A binder for this site on the response regulatory domain-containing protein had to cover nonpolar side chains spread over helices, loops and a strand, while offering hydrogen-bond partners to the backbone exposed among them. The binder here was a nanobody of 125 residues. All structures and binding changes were computed by prediction, and none was measured in the lab.

Target sequence: MSKTVLIVDDEADALAIAVLALQMKTDWILLQASSGHQALEIILEQKPDLILLDMMMPDMDGRATLKKIREKYDSQALPVILVTAKVQPISQTGIDPNDVTTVFIKPFRPLELADQIRTVLGWSN

Starting nanobody: QVQLVESGGGLVQAGGSLRLSCAASGFTLSKFTAAWFRRAPGKEREFVAAIRPGGGPTYYADSVKGRFTISRDHAKNTVSLQMNSLRPEDTAVYYCAALLSYGAPVDEEEQFDYWGQGTRVTVSA

The predicted pose of the binder on its target:
């Protein structure tokens, strides 16, 4: 059964790399957003099975975007994996650990990204 | 209200055994890397053992390999440290810690999100 994954990142190169990495290893339907606002618009039209949400975005960062998502969907209904280049304990960010599945540290290893997602979500191949 | 609480510490003779337990409240511990660190009198806190999410790989400091075993009990939302063949140099305050970020180093204390208050283990000669 194919999954739908929304990838949210304001950096076009990072977004493209994540999309390519997942296209190479999965049959998942990949939705793309370049901002928190665009991500919220996409979620309203088509609820994904997972959101990969970059933390550092202009205007509406990942924390603000996550807060808006959680106003409508709890973590069971819509899993979110936060993505960050910054190695910082989540306890210092104000993010409730129950609101996210996990945090991925950039840069990704592209050939491992799909398997890492499958592992943390319990998805099968 | 995220909290980690250690128990099971005490006084034991060299060669003896103790089992430490760490209970989590406010979050599901099995989705975190759980770890034990210790601080001996006059020393810096050091890594002892870790277990990755979902019963994943375990890691041990060289000084405890073969003697200590880390394990989870998902139903109780706990992580345990079975300590066998105890030595006086194992005397320390033992701290439970939890790390949400996937792939972050398990032996770097500054990476960990949440910490317990510690339980004292004293190993007499």
């Amino acid at each position: 059964m194919s999954k739908t994954v929304l990838i949210v990142d304001d950096e076009a190169d990072a977004l493209a790399i994540a999309v390519l990495a997942l296209q190479m290893k999965t049959d998942w339907i990949l939705l793309q957003a370049s901002s928190g606002h665009q991500a919220l618009e996409i979620i309203l039209e088509q609820k994904p099975d997972l959101i990969l949400l970059d933390m550092m975005m202009p205007d509406m960062d990942g924390r603000a975007t996550l807060k808006k998502i959680r106003e409508k969907y709890d973590s069971q209904a819509l899993p979110v994996i936060l993505v960050t280049a910054k190695v910082q304990p989540i306890s210092q960010t104000g993010i409730d650990p129950n609101d996210v599945t996990t945090v991925f540290i950039k840069p990704f290893r592209p050939l491992e990204l799909a398997d890492q997602i499958r592992t943390v979500l319990g998805w099968s191949n | 209200q995220v909290q980690l609480v250690e128990s099971g510490g005490g006084l034991v003779q060299a060669g003896g055994s103790l089992r430490l337990s760490c209970a989590a409240s406010g979050f599901t511990l099995s989705k975190f890397t759980a770890a034990w660190f210790r601080r001996a009198p006059g020393k810096e806190r050091e890594f002892v053992a870790a277990i990755r999410p979902g019963g994943g790989p375990t890691y041990y400091a060289d000084s405890v390999k073969g003697r200590f075993t880390i394990s989870r009990d998902h139903a109780k939302n706990t992580v345990s440290l079975q300590m066998n063949s105890l030595r006086p140099e194992d005397t320390a305050v033992y701290y439970c810690a939890a790390l949400l970020s996937y792939g972050a180093p398990v032996d770097e204390e500054e990476q960990f999100d949440y910490w317990g208050q510690g339980t004292r283990v004293t190993v007499s000669a």

Residues are numbered sequentially along each chain, with no antibody numbering scheme.

The first design combined Y102H and D113L in CDR3 and was predicted to engage the target far less strongly than the start. Binder Tyr102 had rested against target Phe104, Gln116 and Val120, with backbone hydrogen bonds to Thr102 and Val103. Binder Asp113 had touched target Pro89 and Ile90 and hydrogen-bonded to the Ile90 backbone, which a leucine side chain cannot do. The variant could not be placed reliably, and either substitution may have been responsible.

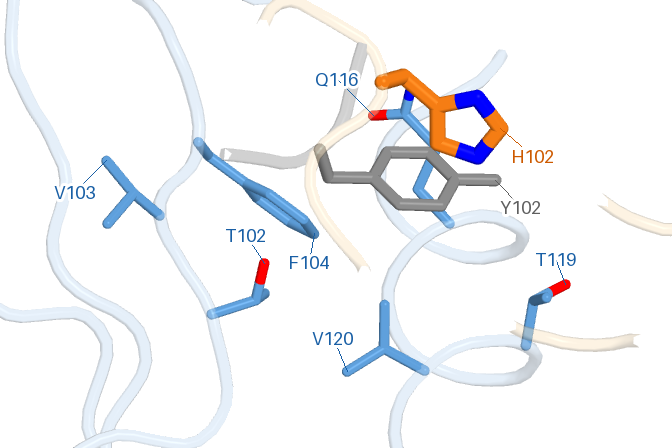
Y102H, with the old side chain in gray, the new one in orange and target residues, including Phe104, Gln116 and Val120, in blue. Throughout, dashed lines are the polar contacts of just the one model drawn; the description keeps to bonds found in a majority of the models.

With G26L in CDR1, the modelled hold on the target was about the same, and the start remained the best design so far. Leucine kept the hydrogen bond to target Asn98, which came from the binder's backbone and needed no particular side chain. Binder Val2 lost contact with target Pro97, at no evident cost.

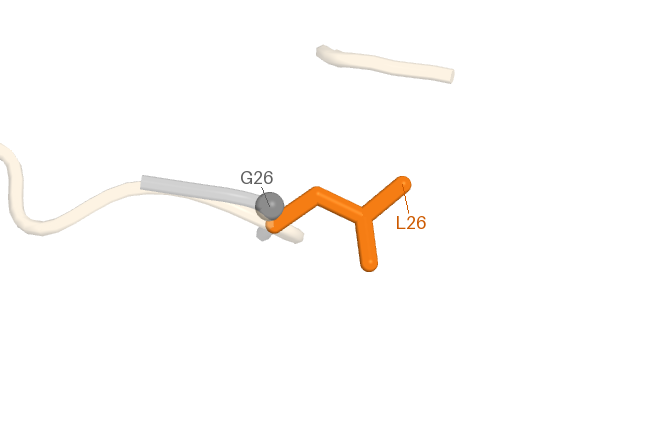
G26L, with no target residue near enough to draw.

The Y114R substitution in CDR3 reduced predicted affinity. Binder Tyr114 had lain against target Ser91 and Pro97, whereas the arginine variant gave no dependable binding geometry. Aromatic rings stack well on proline, and a flexible, charged chain was probably a poor replacement.

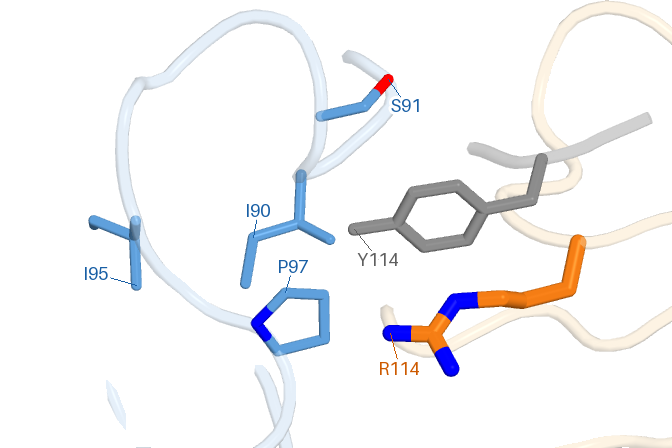
Y114R beside target Ile90, Ser91, Ile95 and Pro97.

The design carrying L100I and Y114W, both in CDR3, was predicted to engage the target less strongly than the start. Binder Leu100 had fitted among target Ile90, Pro97 and Thr102, sharing the proline with binder Tyr114. Earlier branching at one position or a larger ring at the other may have spoiled that fit, but the modelled complex was too uncertain to tell.

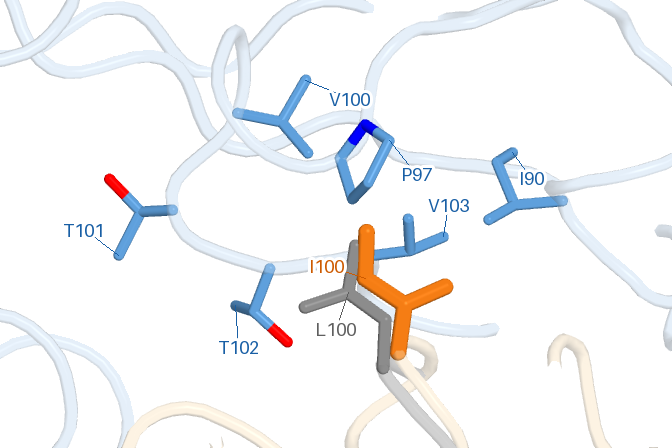
L100I among target residues including Ile90, Pro97 and Thr102.

With P53R in CDR2, the predicted hold tightened, and this became the best design so far. Proline had made no lasting contact with the target, while arginine hydrogen-bonded to the backbone of target Thr101. Its length and its ability to donate hydrogen bonds probably let it satisfy a carbonyl that proline could not.

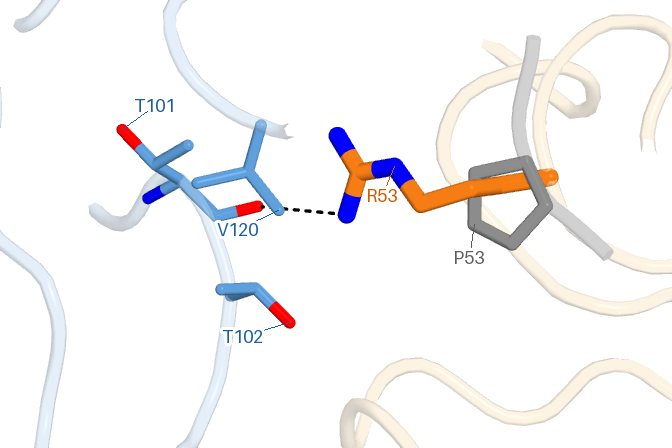
P53R beside target Thr101, Thr102 and Val120.

Added to that design, F112H in CDR3 reduced computed affinity. Both rings only grazed target Pro89, and binder Ser101 even gained a contact with target Ile105, so the contacts did not explain the loss.

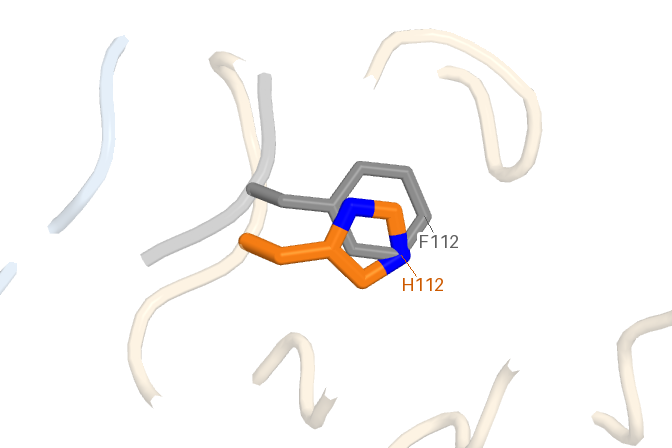
F112H, with no target residue within drawing range.

The design with S101A and Q111N in CDR3 was predicted to engage the target more strongly than the best design so far, and both substitutions were carried forward with P53R. Binder Ser101 had only brushed target Thr102 and Val103, whereas alanine settled against Val103. Likewise, binder Gln111 had skimmed target Val87 and Pro89, whereas the shorter asparagine sat against Val87. Binder Tyr114 also reached target Ile90, although binder Lys31 and Leu100 lost their contacts with target Pro97, and binder Tyr102 lost its hydrogen bond to target Thr102. Closer packing on the valines may have outweighed those losses, but neither substitution was tested alone.

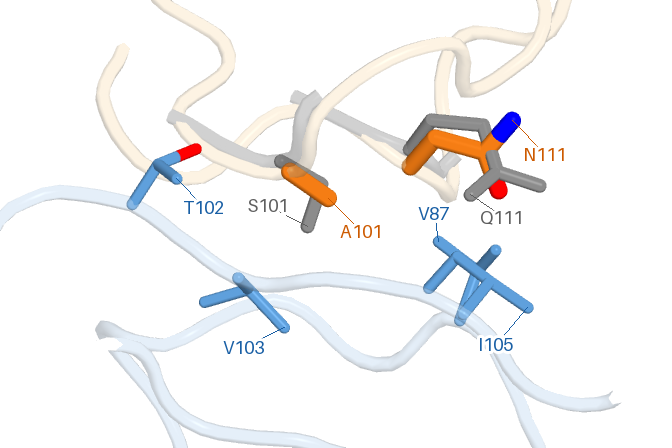
S101A and Q111N with target Val87, Thr102, Val103 and Ile105.

With Y114W as the only new substitution, the modelled hold loosened. Tryptophan still met target Ser91 and Pro97 but lacked the contact that tyrosine had made with Ile90. The shape of the ring therefore seemed to matter as well as its aromatic character.

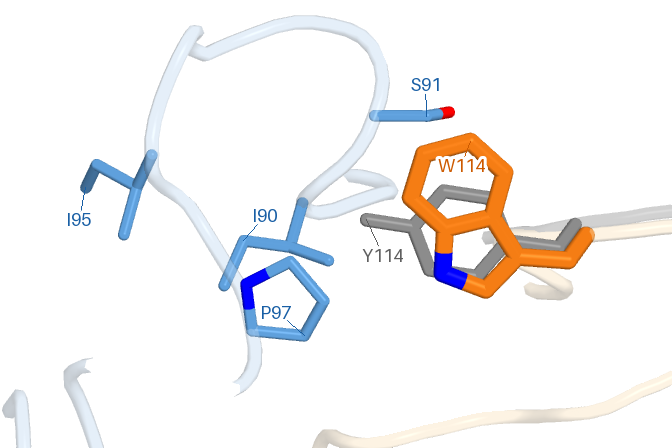
Y114W beside target Ile90, Ser91, Ile95 and Pro97.

The A104F substitution in CDR3 lowered predicted affinity. Alanine had touched target Val87, and phenylalanine reached Ile105 as well, while binder Tyr102 regained its hydrogen bond to target Thr102. However, binder Asn111 and Tyr114 came away from target Val87 and Ile90, respectively. The bulky ring may have made its new contact at the expense of the rest of the loop.

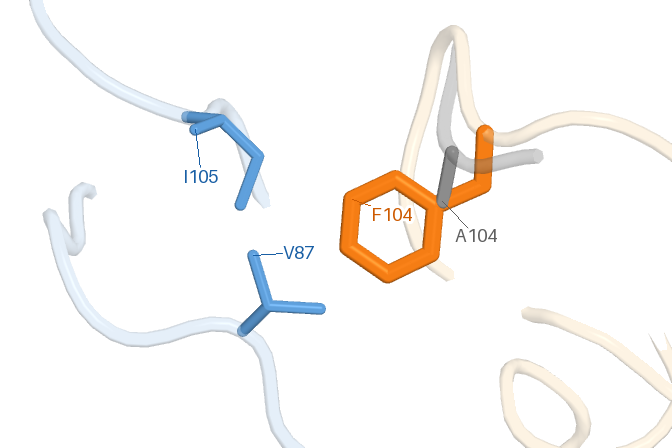
A104F beside target Val87 and Ile105.

The Y114M design was predicted to engage the target far less strongly than the best design so far. It yielded no trustworthy complex in which to inspect contacts. Methionine is nonpolar but flexible, and presumably could not replace the flat surface that tyrosine had presented to target Ile90, Ser91 and Pro97.

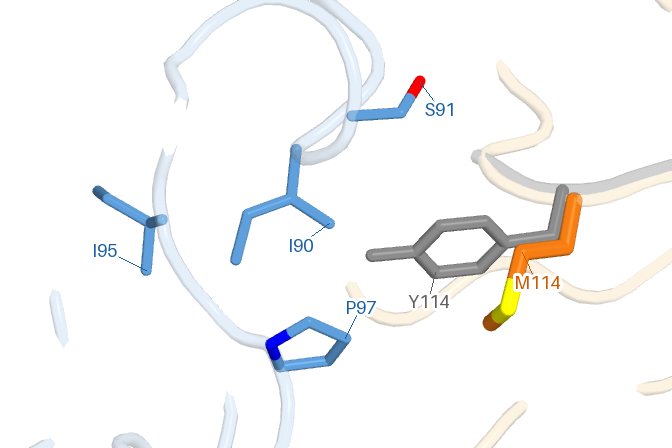
Y114M beside target Ile90, Ser91, Ile95 and Pro97.

With F112Y, the computed hold was essentially unchanged, and phenylalanine was retained. Tyrosine made the same glancing contact with target Pro89. Set beside the histidine result, this suggested that the position suited a six-membered aromatic ring, with or without a hydroxyl.

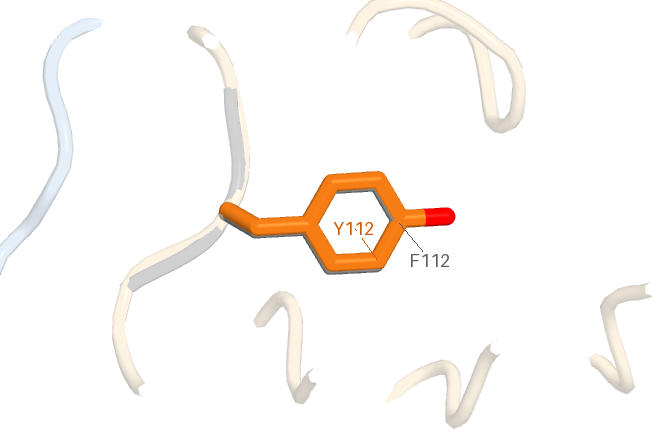
F112Y, with no target residue close enough to show.

Together, R53W and D113R greatly reduced predicted affinity. In the best design so far, binder Arg53 lay against target Val120, and tryptophan touched both that residue and Thr119. Binder Arg113 kept only the contact with target Pro89, losing the packing on Ile90 and the hydrogen bonds to Ile90 and Ser91. Binder Leu100 and Tyr114 also parted from target Ile90, and the tyrosine from Ser91. These losses suggested that the charge reversal had unseated this part of CDR3, though the effects of the two substitutions could not be separated.

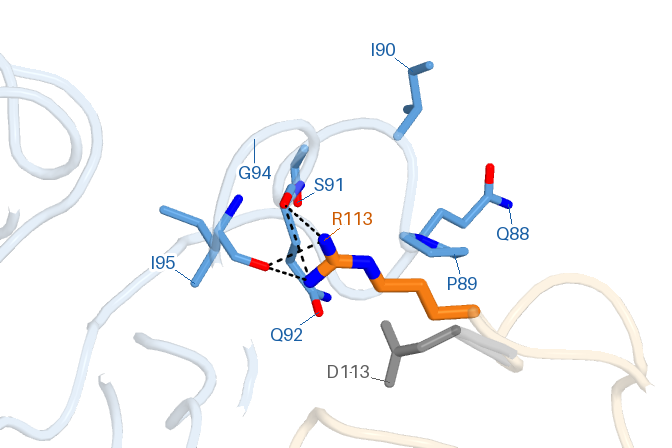
D113R beside target residues including Pro89, Ile90 and Ser91.

The design pairing T28L in CDR1 with R53S was expected to engage the target less strongly than the best design so far. Binder Thr28 had been in faint contact with target Asn98, and binder Arg53 had reached target Val120, but neither replacement kept a stable contact. Serine was probably too short to span the gap, although the leucine may also have contributed.

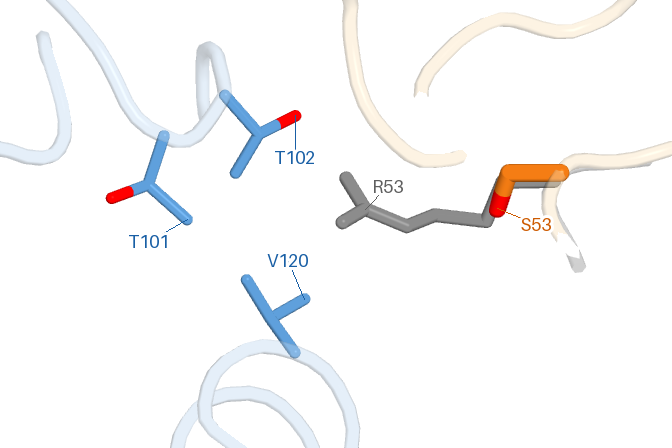
R53S beside target Thr101, Thr102 and Val120.

With G103L in CDR3, the predicted hold tightened, and the substitution was kept. Glycine had made no consistent contact, while leucine lightly touched target Gln116, and binder Lys31 recovered its hydrogen bond to the backbone of target Pro97. These small changes explained the gain only in part. Replacing a flexible glycine may also have steadied the loop beside binder Tyr102.

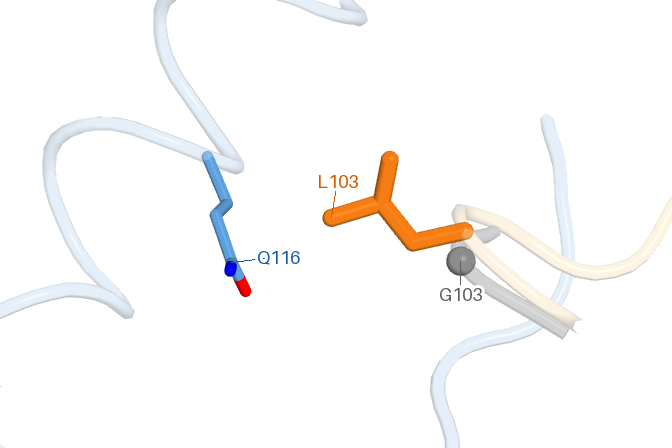
G103L beside target Gln116.

The F112G substitution sharply reduced predicted affinity and left the binder without a reliable placement. Binder Phe112 had scarcely met target Pro89, so direct contact could hardly account for so large a loss. More plausibly, its ring supported the fold of CDR3, a role that tyrosine could fill, histidine filled less well and glycine could not fill.

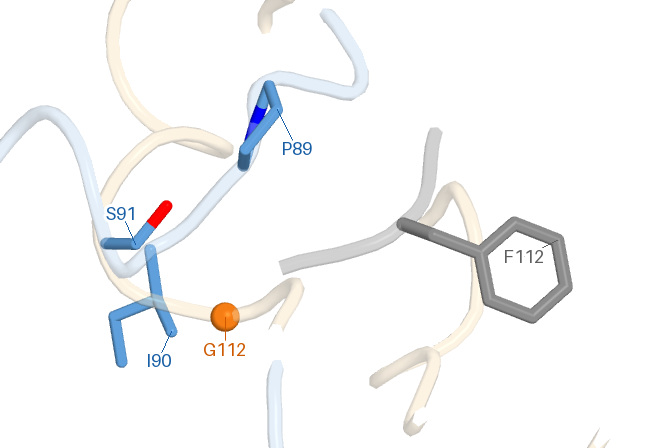
F112G laid onto the earlier design's pose, with target Pro89, Ile90 and Ser91.

The best design overall carried P53R, S101A, G103L and Q111N. It was predicted to bind far better than the start, and its interface was modelled with confidence.

Final nanobody: QVQLVESGGGLVQAGGSLRLSCAASGFTLSKFTAAWFRRAPGKEREFVAAIRRGGGPTYYADSVKGRFTISRDHAKNTVSLQMNSLRPEDTAVYYCAALLAYLAPVDEEENFDYWGQGTRVTVSA

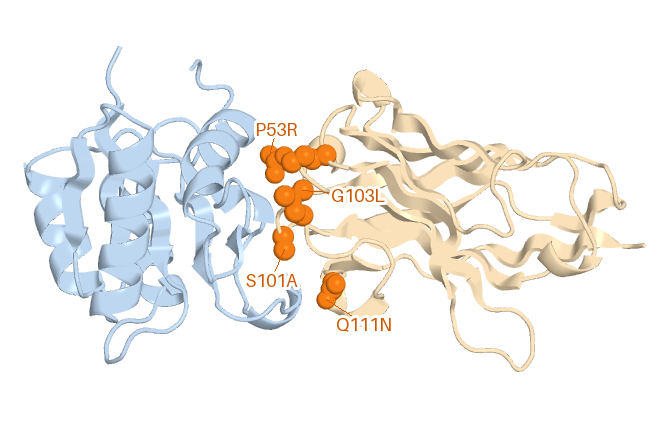
The whole final complex, with the target in pale blue, the binder in pale orange and the side chains that differ from the start as orange spheres.

Overall, the predictions favored an interface carried by CDR3. Binder Leu100 supplied an aliphatic side chain for target Ile90, Thr102 and Val103, while binder Tyr102 paired its backbone with target Val103 and covered Phe104, Gln116 and Val120. Binder Asp113 offered a short hydrogen-bond acceptor to the backbone of target Ile90. The case for these three rested on their contacts and on paired substitutions. The evidence was more direct for binder Tyr114, which suited the surface around target Pro97 better than arginine, tryptophan or methionine did.

Around that core, the predictions favored a long hydrogen-bond donor at binder position 53, compact side chains at 101, 104 and 111 against the target's valines, leucine over glycine at 103, and phenylalanine or tyrosine at 112. In CDR1, Lys31 added hydrogen bonds to the target's backbone and Phe32 covered target Pro97, though neither was varied. The predictions argued against a bulky ring at binder position 104, against designs that gave up the aspartate at 113, and against removing the ring at 112 merely because it made little contact with the target.